The site considered here, on the bacterial small ribosomal subunit protein bS20, is a helical surface where small hydrophobic side chains lie among acidic and basic ones. A nanobody must cover the nonpolar surface while accommodating charges of both signs. All structures are computer models, and every effect on binding is a prediction obtained by scoring them, not a measurement.

Target sequence: MARHKSTEKRDRQSQKKRLSNRSVKSKIRTLTKHVIEALEKGDTETARKALAGAVPAIDKAGGKGIFHKKTASRKVSRLVRKVTAVKT

Starting nanobody: QVQLQESGGGLVQAGGSLRLSCAASGRTSSLAAMGWFRQAPGKEREFVAAIVLSSGSTKYVDSVKGRFTISRDNSKNTVYLEMNSLKPEDTAVYYCGAIVFYDGDTTNQGFYAYWGQGTQVTVSS

Here is the predicted structure of the unmutated complex.
């Protein structure tokens, strides 16, 4: 199928953005997993330090449009609540 | 996102005073506490002072008690560090940081999720 050069450029740029978004989402899942794993071990100090790394990453993804800003806010709030609930 | 911007640093003679400001912008409703750390050349970053934003409760490192005062203006999303009776050993880059939840400890820098770029304070004799 014949395509214009501008169509091929647009396709490459769209694919690059999708791959970049996946990488950011994967990093956020990993950071979140570190928080959860620390909580499961009862290591609240490690969980708090991991939370301090995870929160700005989620916020940055919301700023980039990888998540809607409200979704990023809810992810942060829910993760903070999990850490807070365990420390009682 | 939350961004922190320090201001008010500079050069001052021993015995002098400075007021640092840290303005928070973005999703500031998620912040529970804010604090100041400092780093002198060749030294590790150390806790200086912090304030819990909801209650106004404060904590200071012993070496600044009676000389430094941290305060907040929640309407401006800003905290201040009033530094009086400055000494040459107070010379450092001062960093503002913020905690997204507070559970009784504002002194551990590993609990701070956000940081400013820092402002230089130089105290000459």
């Amino acid at each position: 199928m014949a395509r214009h050069k501008s169509t091929e450029k647009r396709d490459r740029q769209s694919q690059k953005k999708r791959l970049s978004n996946r990488s950011v989402k994967s990093k956020i899942r990993t950071l979140t997993k570190h928080v959860i794993e620390a909580l499961e071990k009862g290591d609240t100090e490690t969980a708090r330090k991991a939370l301090a790394g995870a929160v700005p990453a989620i916020d940055k993804a919301g700023g980039k449009g990888i998540f809607h800003k409200k979704t990023a806010s809810r992810k942060v709030s829910r993760l903070v609540r999990k850490v807070t609930a365990v420390k009682t | 996102q939350v961004q922190l911007q320090e201001s008010g640093g500079g050069l001052v003679q021993a015995g002098g005073s400075l007021r640092l400001s840290c303005a928070a912008s973005g999703r500031t409703s998620s912040l529970a506490a804010m604090g100041w750390f400092r780093q002198a050349p060749g030294k590790e970053r150390e806790f200086v002072a912090a304030i819990v934003l909801s209650s106004g409760s404060t904590k200071y490192v012993d070496s600044v008690k009676g000389r430094f005062t941290i305060s907040r203006d929640n309407s401006k999303n800003t905290v201040y560090l009033e530094m009086n009776s400055l000494k040459p050993e107070d010379t450092a880059v001062y960093y503002c940081g913020a905690i997204v939840f507070y559970d009784g400890d504002t002194t551990n820098q590993g609990f701070y999720a956000y940081w400013g770029q820092g402002t230089q304070v130089t105290v000459s004799s």

Numbering is sequential along each chain rather than by an antibody scheme. Initially the binder's CDR3 (including V100, F101, D103, F111, A113 and Y114) supplies most contacts, joined by R27 in CDR1 and Q1 in the framework. Substitutions are always in the binder, and the starting sequence is the first lead.

## Design 1

The substitution is F to E at position 111, where the ring rests against target E45, R48 and K49. The design ranks worse, and no reliable binding geometry emerges. Glutamate might pair with the basic residues, but it gives up a broad nonpolar face and may be repelled by E45.

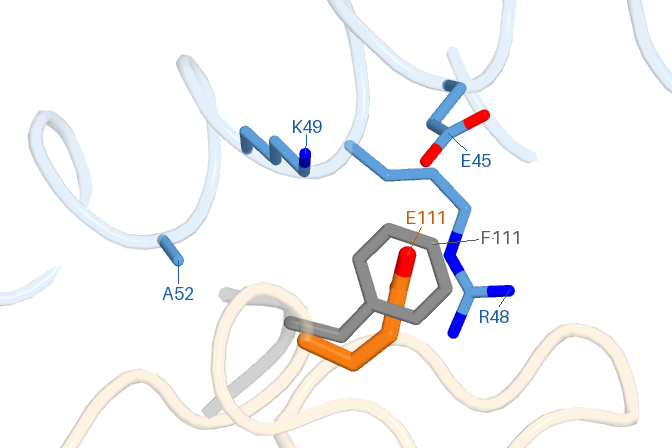
F to E at position 111, overlaid on the lead's pose near target E45, R48, K49 and A52, with the old side chain gray, the new one orange and target residues blue. Dashes in these pictures mark polar contacts in a single prediction; the text goes by what most predictions agree on, which may be fewer bonds.

## Design 2

D to N at position 103 accompanies D to L at position 105. Binder D103 forms a salt bridge with target R48 and contacts K87, while D105 only grazes R48. The result is a predicted loss, with an uncertain pose. Removing two negative charges near R48 is a plausible cause, though their shares cannot be separated.

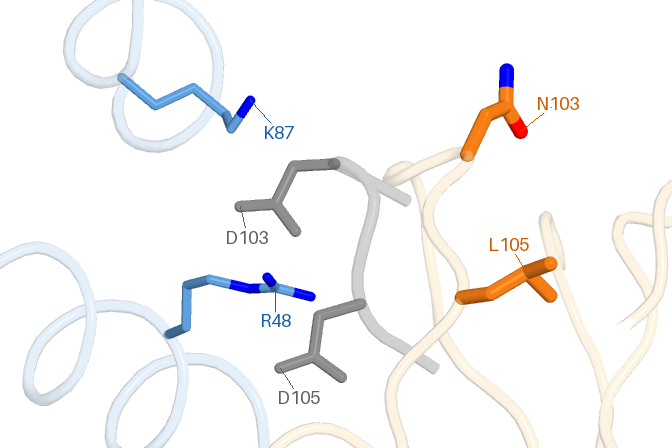
D to N at position 103 and D to L at position 105, overlaid on the lead's pose near target R48 and K87.

## Design 3

F to Y at position 101 alters a ring lying against target R48, L51, V80 and V83. The score is essentially unchanged, so the lead stays. Tyrosine trades V80 for T84, and binder R27 loses contact with target V76. The hydroxyl appears tolerated without adding anything.

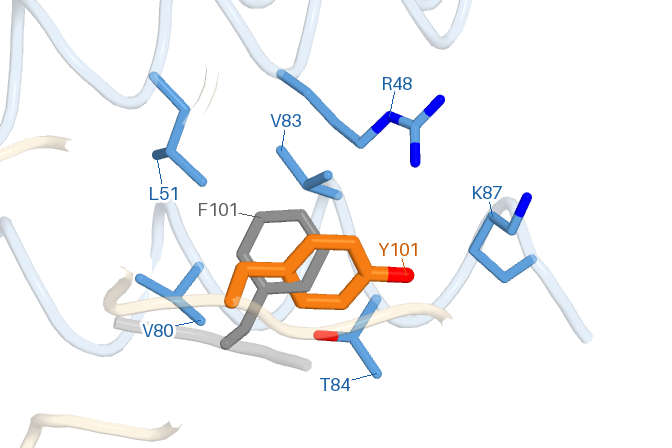
F to Y at position 101, with target R48, L51, V80, V83, T84 and K87.

## Design 4

This design carries F to N at position 111, again replacing the ring beside target E45, R48 and K49. It is inferior by the score and cannot be placed with confidence. Since a neutral amide also fares poorly, lost packing surface probably matters here, apart from any charge effect.

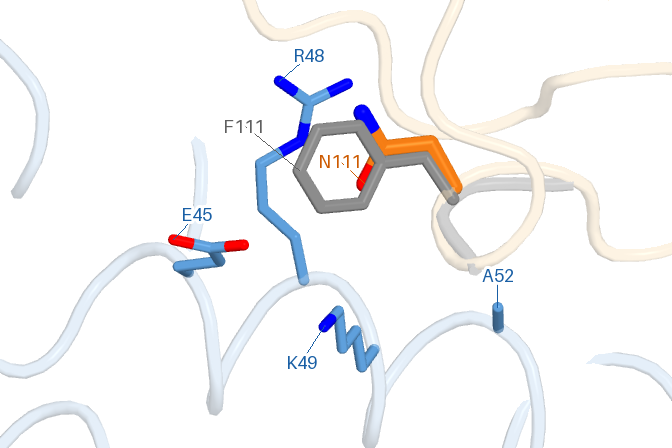
F to N at position 111, overlaid on the lead's pose near target E45, R48, K49 and A52.

## Design 5

I to L at position 99 is combined with N to K at position 108. Binder I99 has no persistent target contact, and N108 brushes target E45 and K49. The pair is predicted to strengthen binding, and this becomes the current lead. L99 now lightly meets R48, K108 brushes E45, and binder R27 loses target V76. Attraction between K108 and E45 may help, but such faint contacts explain little.

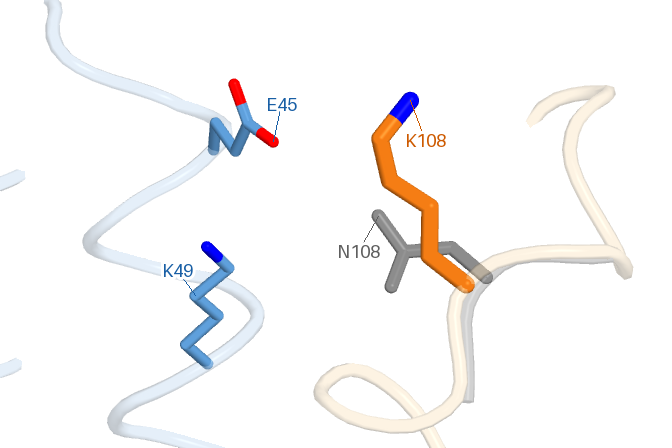
N to K at position 108, with target E45 and K49.

## Design 6

The substitutions are D to G at position 103, Y to H at position 112 and Y to F at position 114. D103 pairs with target R48, Y112 skims A52, and Y114 lies on V55 and P56 while hydrogen bonding to D59. The design ranks far worse, with no dependable pose. It removes both the carboxylate and the hydroxyl behind those polar bonds, and either could matter.

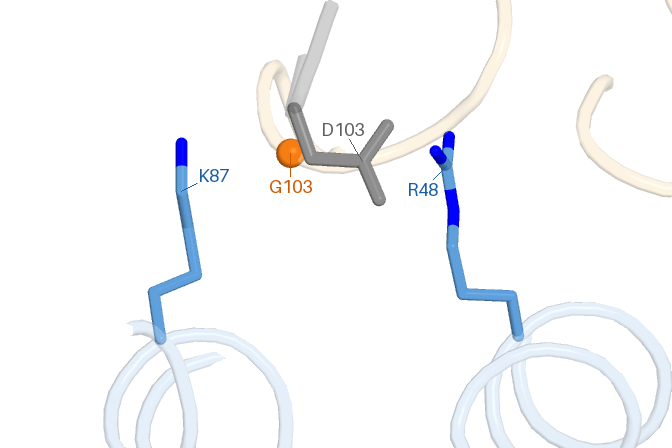
D to G at position 103, overlaid on the lead's pose near target R48 and K87.

## Design 7

R to L at position 27 comes with F to W at position 101 and D to S at position 105. R27 forms a salt bridge with target D59, and D105 grazes R48. In this lead F101 contacts R48, V83 and T84, with a backbone hydrogen bond to R48.

The combination is computed to be unfavorable. L27 only skims S73, S105 has no stable contact, and W101 meets R48, L51 and T84 but loses V83 and the hydrogen bond. Binder A113 gains target P56. The lost salt bridge or an oversized indole could be responsible.

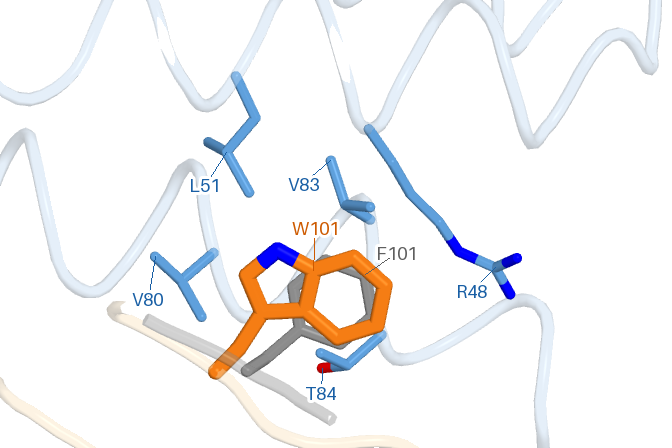
F to W at position 101, with target R48, L51, V80, V83 and T84.

## Design 8

D to G at position 103 is joined by K to P at position 108 and G to K at position 110. D103 pairs with target R48, K108 brushes E45, and G110 sits at the edge of R48, K49 and A52. The design ranks worse and its placement is unresolved. Losing an acid and adding lysine near basic target residues may be costly, as may constraining the loop with proline.

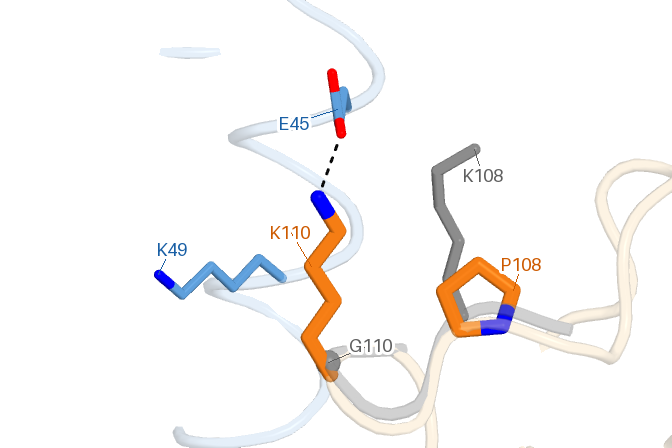
G to K at position 110 and K to P at position 108, with target E45 and K49.

## Design 9

K to D at position 108 reverses the charge of a residue in light contact with target E45. This is predicted to weaken binding. D108 forms a salt bridge with target K49 but also lies close to E45, and that repulsion may outweigh the new pairing.

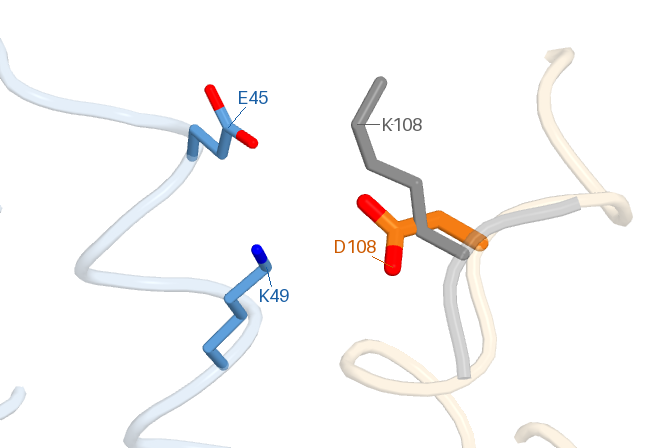
K to D at position 108, with target E45 and K49.

## Design 10

This design has K to L at position 108, Y to Q at position 112 and A to N at position 113. K108 and Y112 lightly touch target E45 and A52, respectively, and A113 sits against A52. A large predicted loss follows, without a trustworthy pose. Asparagine may be too large and polar for the close approach to A52, although its effect is not isolated.

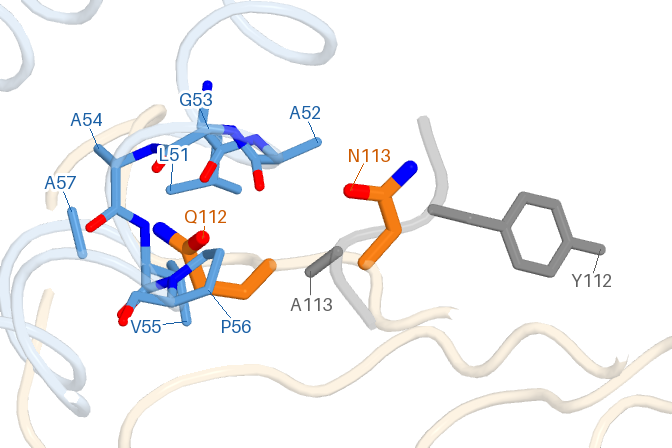
A to N at position 113 and Y to Q at position 112, overlaid on the lead's pose along target L51 to A57.

## Design 11

F to M at position 101 replaces the ring that contacts target R48, V83 and T84 and whose backbone bonds to R48. The design is superior by the score and becomes the current lead. M101 lacks that hydrogen bond but adds L51 to the same neighbors, and binder V100 gains target V80. A flexible hydrophobic chain probably fits between the helices better than a rigid ring.

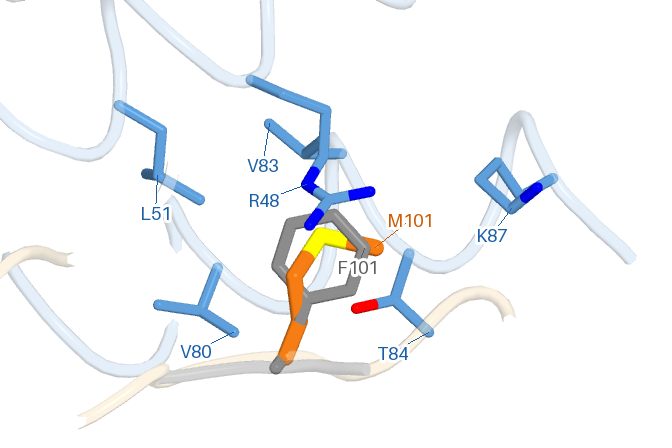
F to M at position 101, with target R48, L51, V80, V83, T84 and K87.

## Design 12

With F to V at position 111, an aliphatic group replaces the ring against target E45, R48 and K49. The design is far inferior by the score and yields no convincing pose. Together with the glutamate and asparagine results, this suggests that the position needs aromatic breadth, and that hydrophobicity alone is insufficient.

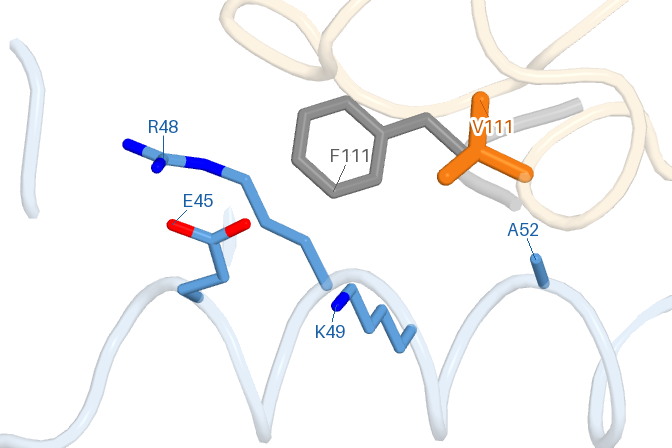
F to V at position 111, with target E45, R48, K49 and A52.

## Design 13

R to Q at position 27, S to Y at position 30 and F to Y at position 111 are made together. R27 pairs with target D59, S30 has no lasting contact, and F111 covers E45, R48 and K49. The outcome is a large predicted gain, and all three pass into the current lead.

Y30 now lies against target D59, S73 and V76, Y111 keeps its predecessor's partners, and Q27 only grazes D59 and K69. The backbone of binder V2 gains a hydrogen bond to D59, while V100 loses V80 and Y114 loses V55. The new surface covered by Y30 is a likely contributor, but no substitution can be credited alone.

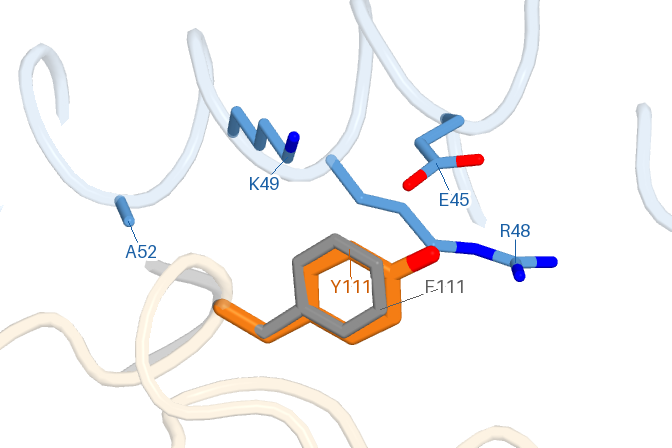
F to Y at position 111, with target E45, R48, K49 and A52.

## Design 14

Y to S at position 30 is combined with M to Y at position 101 and Y to F at position 111. Y30 contacts target D59, S73 and V76; M101 contacts R48, L51, V83 and T84; and Y111 contacts E45, R48 and K49.

The design ranks far worse. S30 loses steady contact and Y101 loses L51, while F111 keeps the same neighbors. Elsewhere, the binder's V2 bond to D59, V100 contact with L51 and A113 contact with P56 disappear, though Y114 regains V55. Reduced packing at positions 30 and 101 plausibly accounts for much of the decline.

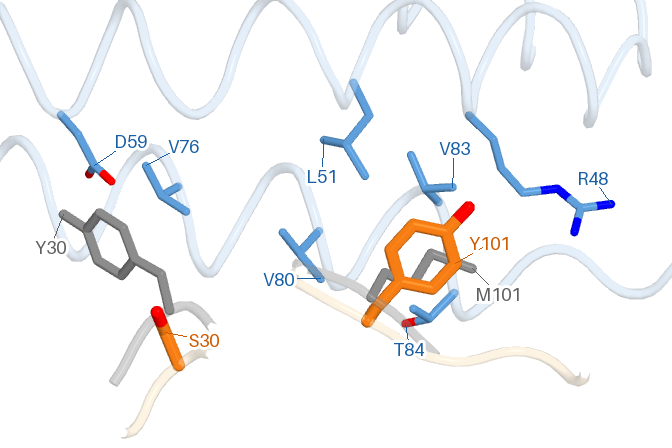
M to Y at position 101 and Y to S at position 30, with target R48, L51, D59, V76, V80, V83 and T84.

## Design 15

The substitutions are Y to V at position 30, Y to W at position 112 and Y to S at position 114. Y30 covers target D59, S73 and V76, Y112 skims A52, and Y114 contacts P56 and hydrogen bonds to D59. Binding is predicted to weaken sharply, and the pose is indeterminate. Removing both rings around D59 may leave that end of the interface unsupported.

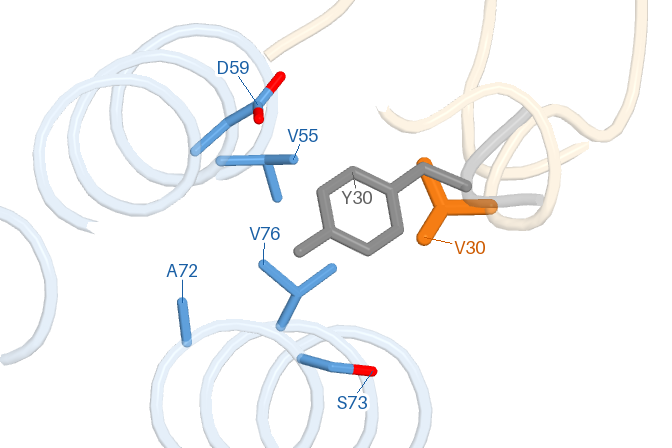
Y to V at position 30, overlaid on the lead's pose near target V55, D59, A72, S73 and V76.

## Design 16

M to F at position 101 comes with Q to P at position 109 and G to E at position 110. M101 contacts target R48, L51, V83 and T84, Q109 has no regular partner, and G110 brushes K49 and A52.

The set is computed to be strongly unfavorable. F101 loses V83, P109 remains without a partner, and E110 rests against K49. Binder Q1 gains a backbone bond to target D59, V100 regains V80 and Y114 regains V55. These contacts explain the loss poorly; loop strain may add to the cost of replacing methionine.

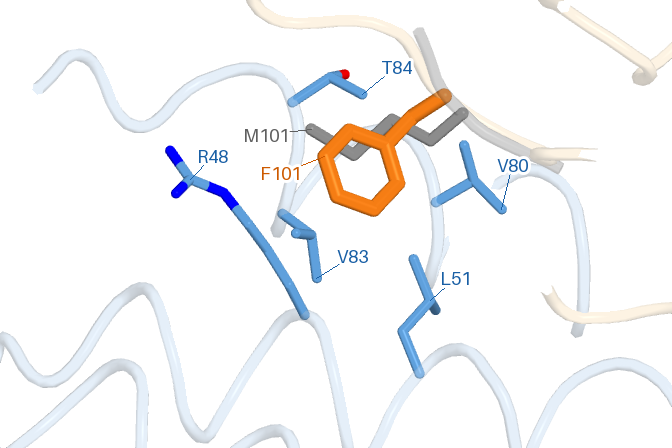
M to F at position 101, with target R48, L51, V80, V83 and T84.

## Design 17

G to S at position 110 adds a small side chain where the binder lightly touches target K49 and A52. The design ranks about level with the current lead, which is retained. S110 contacts K49 more fully, apparently without net benefit.

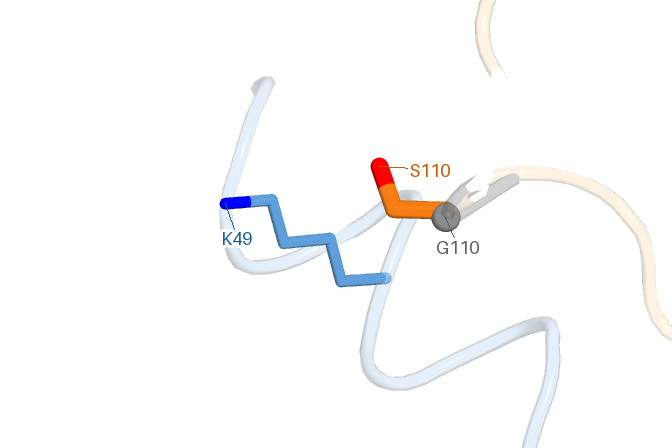
G to S at position 110, with target K49.

## What the predictions favor

The best overall is design 13, which ranks far better than the start and has a confidently modelled interface. It carries binder Q27, Y30, L99, M101, K108 and Y111.

Final nanobody: QVQLQESGGGLVQAGGSLRLSCAASGQTSYLAAMGWFRQAPGKEREFVAAIVLSSGSTKYVDSVKGRFTISRDNSKNTVYLEMNSLKPEDTAVYYCGALVMYDGDTTKQGYYAYWGQGTQVTVSS

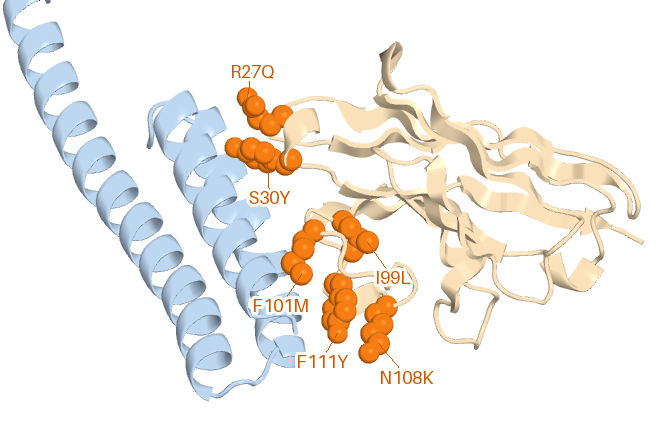
The final complex, with the target pale blue, the binder pale orange and side chains that differ from the start shown as orange spheres.

The predictions favor an aromatic ring at binder position 111, across target E45, R48 and K49, and flexible methionine at 101, against R48, L51, V83 and T84. Between these patches and D59, binder V100 and A113 cover target L51, A52, V55 and P56. Around target D59, the favored arrangement has tyrosines at binder positions 30 and 114, supported by Q1 and the V2 backbone. An acid at 103 pairs with target R48. Support for positions 30, 103, 113 and 114 comes only from combined substitutions and is less certain.

The predictions argue against small or acidic nonaromatic residues at 111, a return to rings at 101, and aspartate at 108 beside target E45. More tentatively, they also disfavor removing the acid at 103 or the tyrosines near D59, enlarging A113, and placing proline at 108 or 109.